# Fitting a nanobody to acetyl-CoA synthetase

The surface of acetyl-CoA synthetase covered by this nanobody consisted mostly of beta strands, with a few loop residues alongside. It offered valines, prolines, small polar residues, a tryptophan and several positive side chains.

Target sequence: MPSASSGPCRAGHAEVSVSPGDPVRRRLCVRPGAVVTLVLRPRMDDKRWTGVVSSAPALVAPSEWGLDADGTAHATLRCAGTRGGTAKVTVVAKAPDVAGAARPAFTLDVDVVPYAQQG

Starting nanobody: DVQLVESGGGLVQAGGSLGLSCAASGTISRVFLVGWYRQAPGKQREMVATSLVQLPPQYADSAKGRFTISRDNAKNTVYLQMNSLKPEDTAVYYCNYLLFITEDDLPDYWGQGTQVTVSS

In silico complex, binder last:
């Protein structure tokens, strides 16, 4: 079953940028050892990007998270695992006060696909 | 249900140090984030330091190098060590626990706050 987001899986460094109006769920195919930089542009609502979590940190581990003064968030994901697999990376946003609950606001499905045997 | 109790606030001279703690009680499931926020009069509440479950601690630029967040998960307690305090650090400090019940259920809890006043 080929991926719906076909094309070669990313190796080395890859960047995923998310802007207001973009899909809130995306899929990325990577090779083991890839490092993904996730850049989330400022939100248009009252919520702030708050943090990131991986469903499978042994496979795709967040290693850095930061929020710029303008509200842009940055995350670094380190992709591992020679056997491969899929991780769901969830970015959460919440209001700065006690009035609102946090919500998942962006999801990246990361498929870690091992290389085929090659000389 | 979760209750948070902050302690350690008070009056301190500029250049001094203060340690805050936040004890959480009740049913504490998976933690997404614990953190310290502050609110000075007339300003919005702002992040000071956060500890995400899968990442090293994060700090606001104003706190880097001076403040240290730490956790004791066995005691459900989060700490904020504040060194080299400045009058600009004067604020009510709040602790925050953000839980991860499900992908669509991330309730947060806040303490009532503890006042920190830094005199010049």
């Amino acid at each position: 079953m080929p991926s719906a987001s076909s094309g070669p899986c990313r190796a080395g460094h890859a960047e995923v940028s998310v802007s207001p109006g973009d899909p809130v769920r995306r899929r990325l195919c990577v090779r083991p050892g890839a490092v993904v930089t996730l850049v989330l542009r400022p939100r248009m609502d009252d919520k702030r990007w708050t943090g990131v979590v991986s469903s499978a940190p042994a496979l795709v581990a967040p290693s850095e998270w930061g929020l710029d003064a303008d509200g842009t968030a940055h995350a670094t994901l380190r992709c591992a695992g020679t056997r491969g697999g899929t991780a769901k990376v969830t970015v959460v946003a919440k209001a700065p006060d006690v009035a609102g609950a946090a919500r998942p606001a962006f999801t990246l499905d990361v498929d870690v696909v091992p290389y085929a045997q090659q000389g | 249900d979760v209750q948070l109790v902050e302690s350690g606030g008070g009056l301190v001279q500029a250049g001094g140090s203060l340690g805050l703690s936040c004890a959480a009680s009740g049913t504490i499931s998976r933690v997404f984030l614990v953190g310290w926020y502050r609110q000075a009069p007339g300003k919005q509440r702002e992040m000071v330091a956060t500890s995400l479950v899968q990442l090293p601690p994060q700090y606001a630029d104003s706190a880097k190098g001076r403040f240290t967040i730490s956790r004791d998960n066995a005691k459900n307690t989060v700490y904020l060590q504040m060194n080299s305090l400045k009058p600009e650090d004067t604020a009510v400090y709040y602790c925050n626990y953000l839980l991860f019940i499900t992908e669509d259920d991330l309730p947060d809890y806040w303490g009532q706050g503890t006042q920190v006043t830094v005199s010049s």

All structures and binding changes were computed, and none was checked by measurement. Numbering runs sequentially along each chain, without an antibody scheme. Each step mutated the best binder so far, called the parent.

Step 1. L33E/L55R/N96S/L98M changed all three binding loops (CDRs). On the target, L33 had grazed T50, L55 had covered P62, S63 and E64, N96 had hydrogen-bonded to K94, and L98 had touched A102. With these mutations, the binder was predicted to grip far worse. No reliable pose emerged, and no single mutation could be blamed.

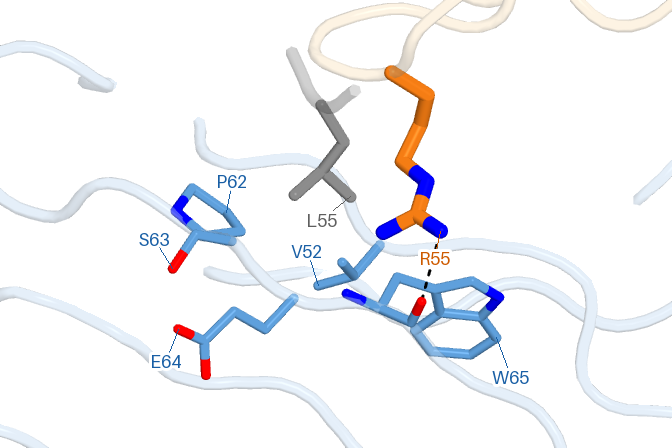
L55R near target P62, S63 and E64, with the old side chain gray, the new one orange and target residues blue. Throughout, dashed lines are the polar contacts of just the one model drawn; the description keeps to bonds found in a majority of the models.

Step 2. F32D/L55I/Q58Y/E103D altered L55 and three other contacts: F32 on target G51, V52, V53 and V92, Q58 on target W65, and E103's salt bridge to target K88. Given these mutations, the model expected greatly diminished binding. It could not place the binder confidently, perhaps because aspartate suited the valine patch poorly.

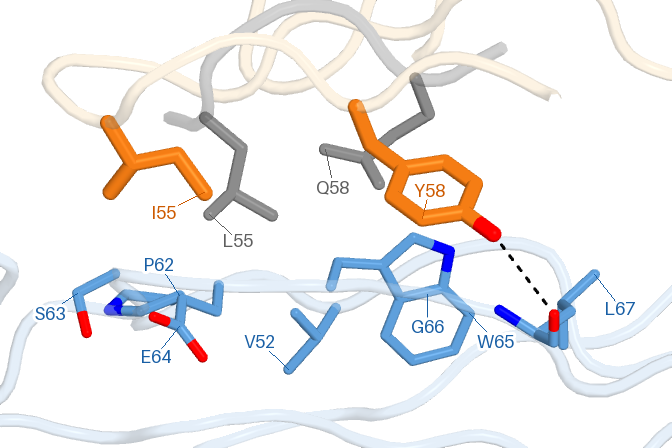
L55I/Q58Y near target P62, S63, E64 and W65.

Step 3. F32Y/L55F enlarged the side chains on that valine patch and beside target P62. Binding was evaluated for the pair, which was predicted to hurt it badly. The pose was uncertain, but one or both sites may have lacked room.

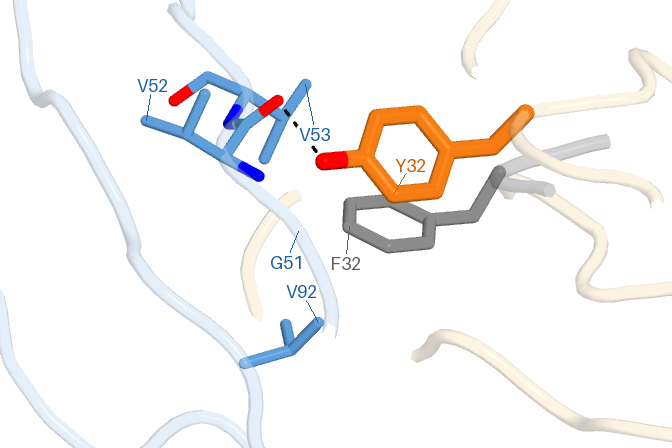
F32Y beside target G51, V52, V53 and V92.

Step 4. D104E/D105Y changed two CDR3 aspartates, the first brushing target P104 and the second lacking a lasting contact. Once the binder took on the pair, its predicted engagement was enhanced, and it became the parent. Neither new residue held a steady contact, but binder L106 gained packing on target V92, suggesting an indirect effect on the loop.

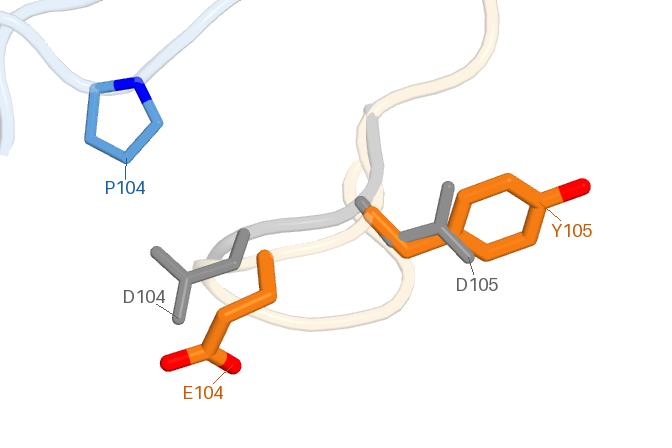
D104E/D105Y near target P104.

Step 5. Q54Y/Q58H/E103K/D108Q replaced two glutamines hydrogen-bonded to the target backbone at S54 and W65, and two acids paired with target K88 and K94. This set was expected to lower affinity sharply. No dependable pose remained, plausibly because so many polar partnerships were disturbed together.

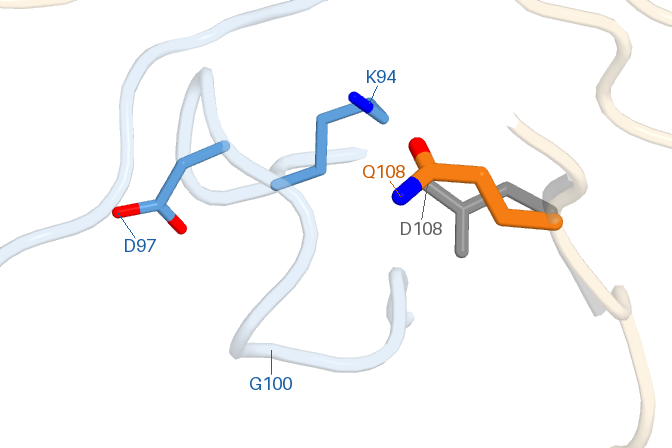
D108Q, overlaid on the parent's pose, near target K94, D97 and G100.

Step 6. L33K/Q58R put positive charges where the binder had grazed target T50 and bonded to the backbone of target W65. With both, the modelled grip was far worse. The binder had no clear placement, and the lysines on this target face may have disfavored the added charge.

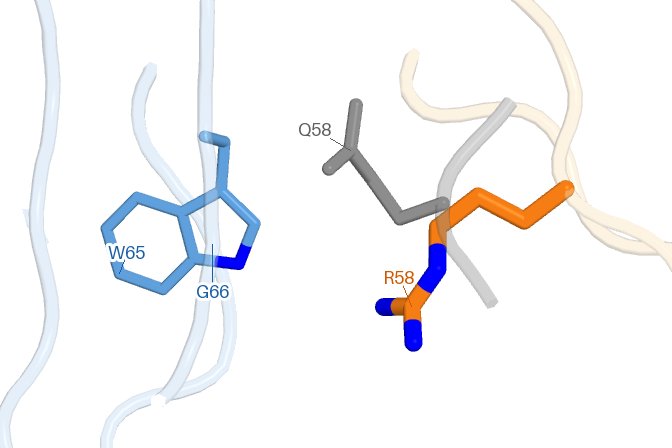
Q58R beside target W65 and G66.

Step 7. L52E alone replaced a CDR2 leucine resting against target G51 and W65. Given this mutation, the model expected severely diminished binding. It found no convincing pose. A carboxylate probably paid too much for shedding water in a spot that had held a nonpolar side chain.

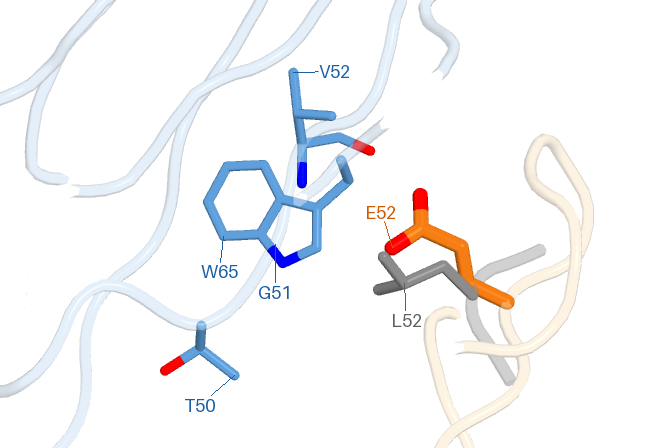
L52E near target T50, G51, V52 and W65.

Step 8. L33P/L52N/L99I/E103D changed the residues beside target T50, W65 and K88, plus L99, which had no stable contact. On evaluation, the combination greatly hurt predicted binding. Without a trustworthy pose the cause stayed open, though proline might have distorted CDR1 and asparagine might have weakened nonpolar packing.

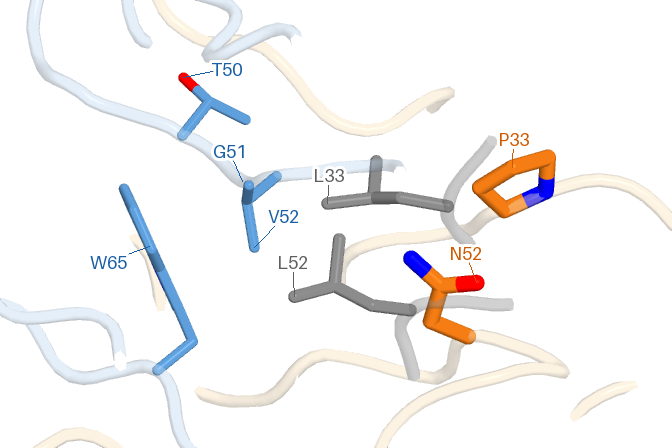
L52N and L33P, overlaid on the parent's pose, near target T50, G51, V52 and W65.

Step 9. F32D by itself removed the CDR1 ring lying across target G51, V52, V53 and V92. When the binder took it on, computed engagement was heavily impaired, with no credible pose. Glycine and valines form a water-avoiding surface that likely welcomed a flat ring but offered a charge no partner.

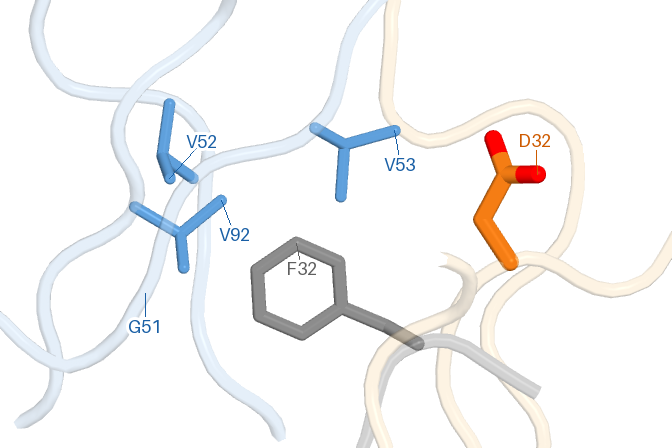
F32D beside target G51, V52, V53 and V92.

Step 10. F32T/Q58D exchanged the same ring for threonine and the glutamine on target W65 for an acid. The pair was expected to lower affinity steeply. The pose was unresolved. Threonine may have been too small to cover the valines, although Q58D could also have contributed.

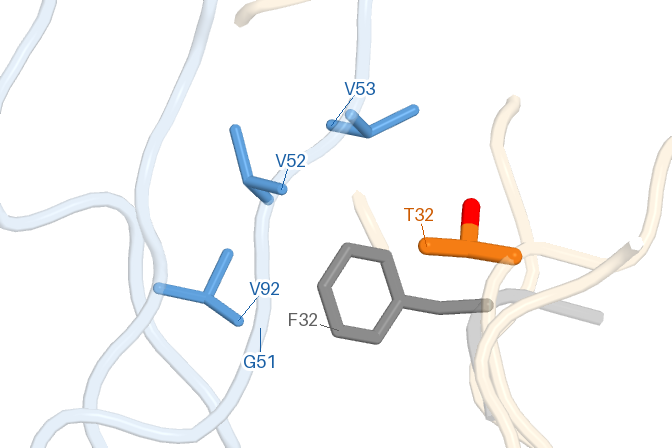
F32T beside target G51, V52, V53 and V92.

Step 11. L52V shortened the leucine on target G51 and W65. With it, the binder was predicted to grip better, and the mutation was kept. The valine only skimmed target T50, G51 and V52, but binder V53 now met target V53, and binder L55 traded target S63 and E64 for target V52. A smaller, still nonpolar residue perhaps let CDR2 settle onto the valines.

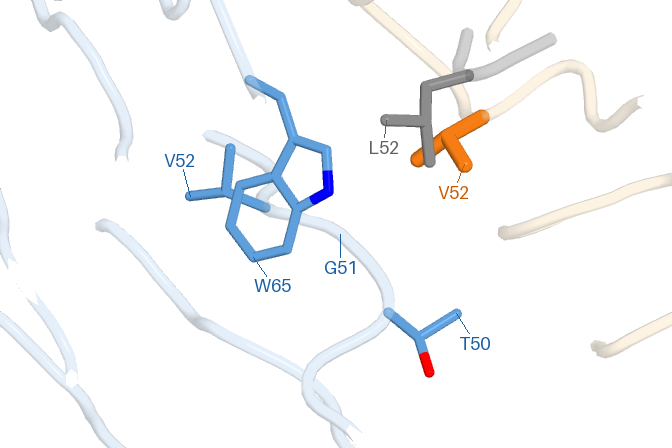
L52V near target T50, G51, V52 and W65.

Step 12. V53A/F100G trimmed the binder valine on target V53 and removed a CDR3 ring from target T90 and V92. Given both, the model expected much diminished binding. No firm pose was found. Lost nonpolar packing was a likely cause, perhaps compounded by glycine's flexibility.

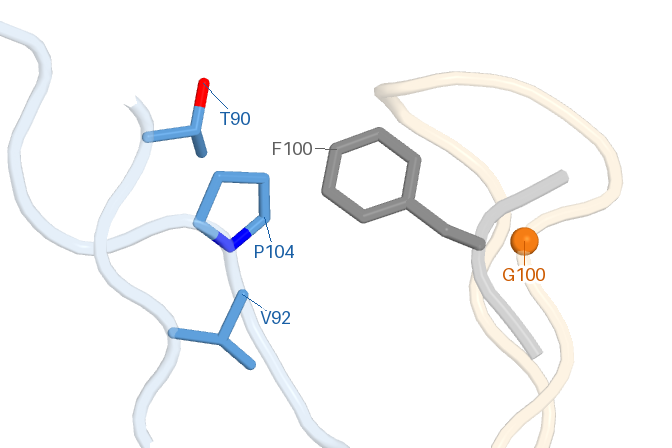
F100G, overlaid on the parent's pose, near target T90, V92 and P104.

Step 13. L33M put a longer, unbranched side chain where leucine had grazed target T50. On evaluation, it neither clearly helped nor hurt predicted binding, so the parent stayed. Methionine lay against target T50 and K94, while binder V53 lost its packing on target V53, possibly cancelling the gain.

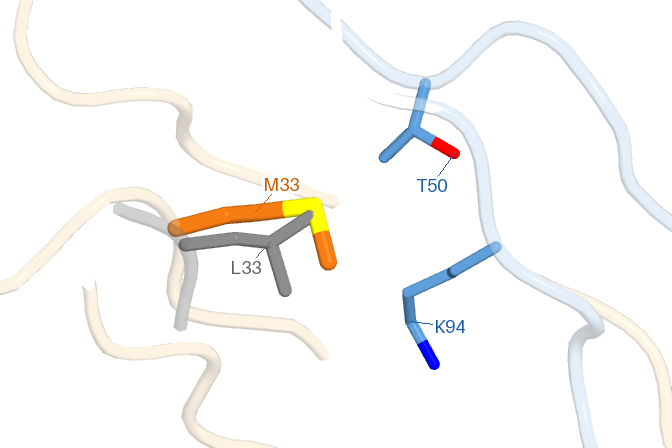
L33M near target T50 and K94.

Step 14. R30Q/L33M/P56S/P107R combined that mutation near target T50 with changes at P56, which had brushed target S63, and at two residues without steady contacts. When the binder took on all four, predicted engagement was enhanced, making this the parent. M33 rested on target T50, Q30 grazed target V53, and S56 and R107 held no lasting contact. Binder R45 gained target V98, while binder Y37, V53 and Q58 each lost some packing. Since L33M alone had been neutral, the gain presumably needed at least one companion, but the contacts did not reveal which.

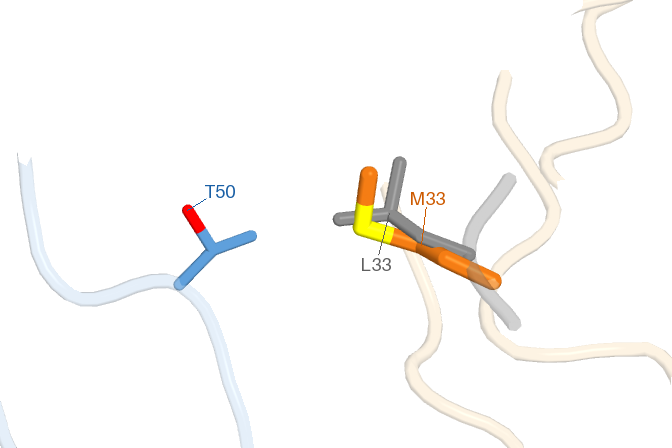
L33M beside target T50.

Step 15. L106R replaced a CDR3 leucine nestled among target V92, A102, R103 and P104. It was expected to lower affinity greatly. Arginine kept only P104, and contacts shifted elsewhere, with binder F100 losing target T90. A long cation probably fitted poorly in a largely nonpolar site beside target R103.

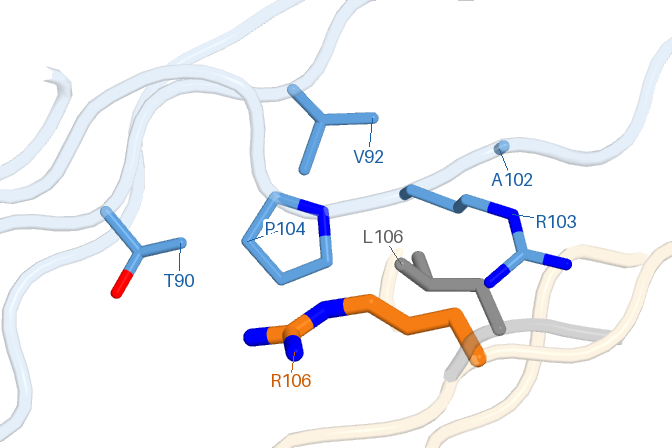
L106R among target T90, V92, A102, R103 and P104.

Step 16. Q54L/E103I replaced the acid paired with target K88 and a glutamine that had touched target V53, P57 and P62 while hydrogen-bonding to the backbone of target S54. With these mutations, the modelled grip was far worse. L54 merely brushed target P62, and I103 target K88 and P104. Neither hydrocarbon side chain could supply the old polar bond, which likely explained the joint loss.

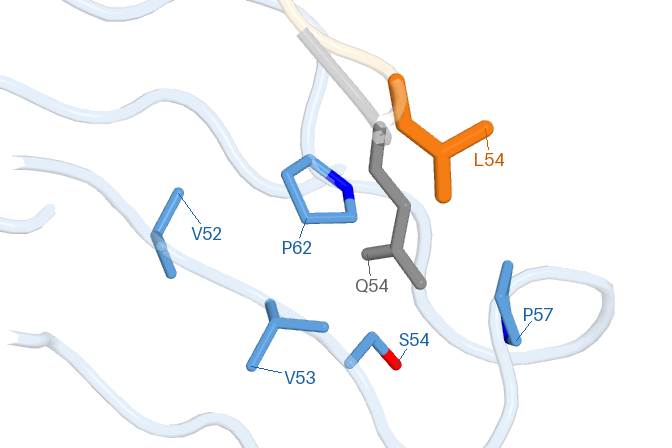
Q54L near target V53, S54, P57 and P62.

Step 17. V53L enlarged a binder valine that by then only grazed target V53. Given this mutation, the model expected diminished binding. Leucine made just glancing contact with target V52 and V53, leaving the decline unexplained.

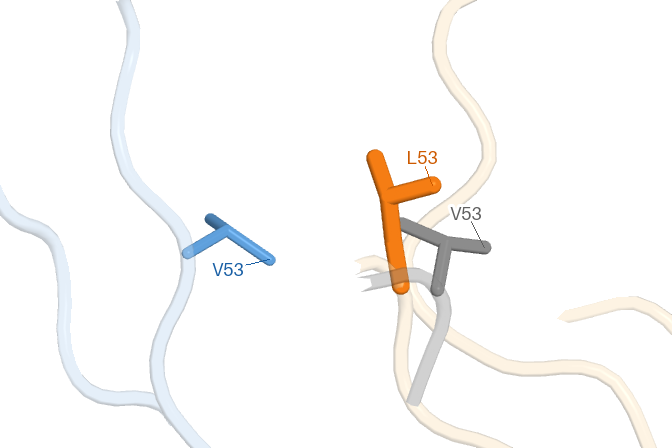
Binder mutation V53L beside target V53.

Step 18. L98K/Y105G changed a leucine resting on target A102 and a tyrosine skimming target P104. When evaluated, the pair badly hurt predicted binding. The binder could not be placed reliably. Lysine near target K94, a looser CDR3, or both may have been responsible.

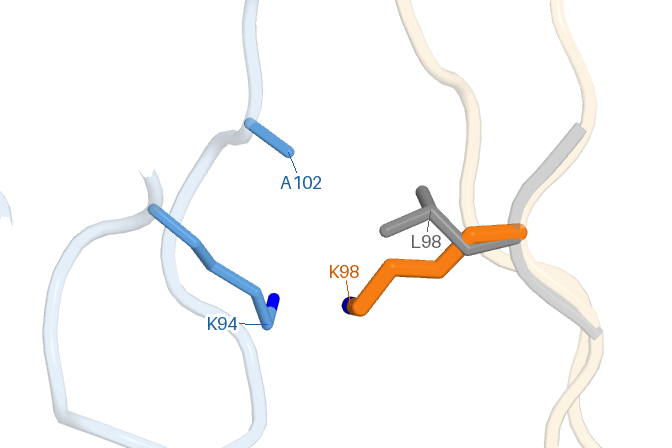
L98K, overlaid on the parent's pose, near target K94 and A102.

Step 19. L55N/F100M replaced a leucine on target V52, P62, S63 and W65 and a ring on target V53, T90 and V92. Once the binder took on both, computed engagement was strongly impaired. N55 kept target W65 and hydrogen-bonded to the backbone of target V52, while M100 kept only target T90. The lost packing apparently outweighed the new bond and binder E103's added packing on target K88.

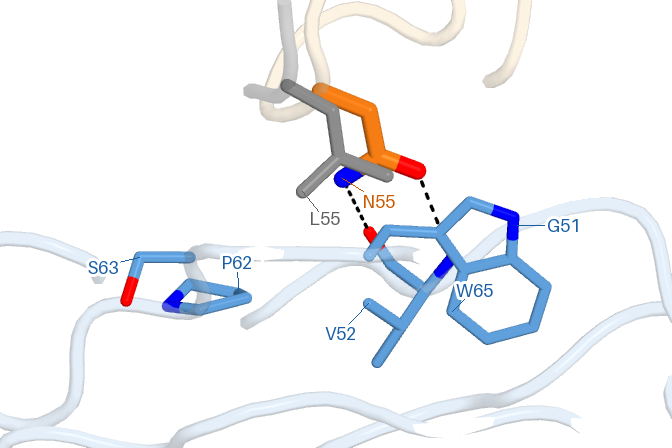
L55N near target V52, P62, S63 and W65.

The best design came from step 14 and carried R30Q/L33M/L52V/P56S/D104E/D105Y/P107R. It was predicted to bind far better than the starting nanobody, with a confidently modelled interface.

Final nanobody: DVQLVESGGGLVQAGGSLGLSCAASGTISQVFMVGWYRQAPGKQREMVATSVVQLSPQYADSAKGRFTISRDNAKNTVYLQMNSLKPEDTAVYYCNYLLFITEEYLRDYWGQGTQVTVSS

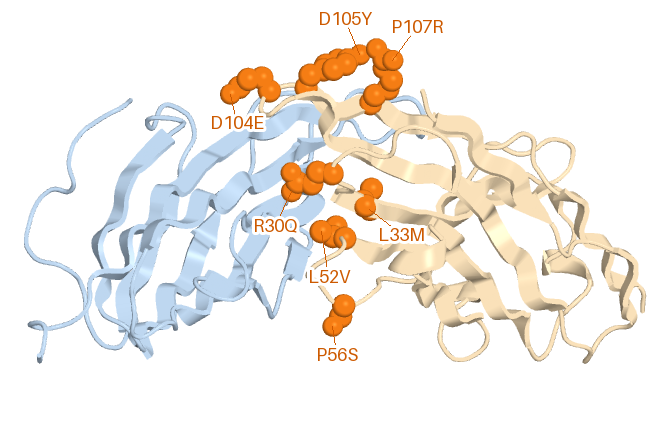
The final complex, with the target pale blue, the binder pale orange and side chains that differ from the start as orange spheres.

The predictions favored broad nonpolar coverage of this target. Binder F32 and F100 laid aromatic rings on target V53 and V92, while leucines at binder positions 55, 98 and 106 covered the regions around target P62, A102 and P104. Framework residues Y37, R45 and W110 gathered on target V98. Polar contacts completed the interface, with binder Q54 bonding to the backbone of target S54, and binder acids E103 and D108 pairing with target K88 and K94. Of these positions, only 32 and 106 were mutated alone, so the evidence for the others was less direct.

Predicted gains came from keeping those residues and adjusting their surroundings, most clearly with a small nonpolar valine at binder position 52. The predictions argued against an acid at binder positions 32 or 52, arginine at 106 and leucine at 53. Less directly, they also discouraged giving up the ring at 100, the backbone hydrogen bond or either salt bridge.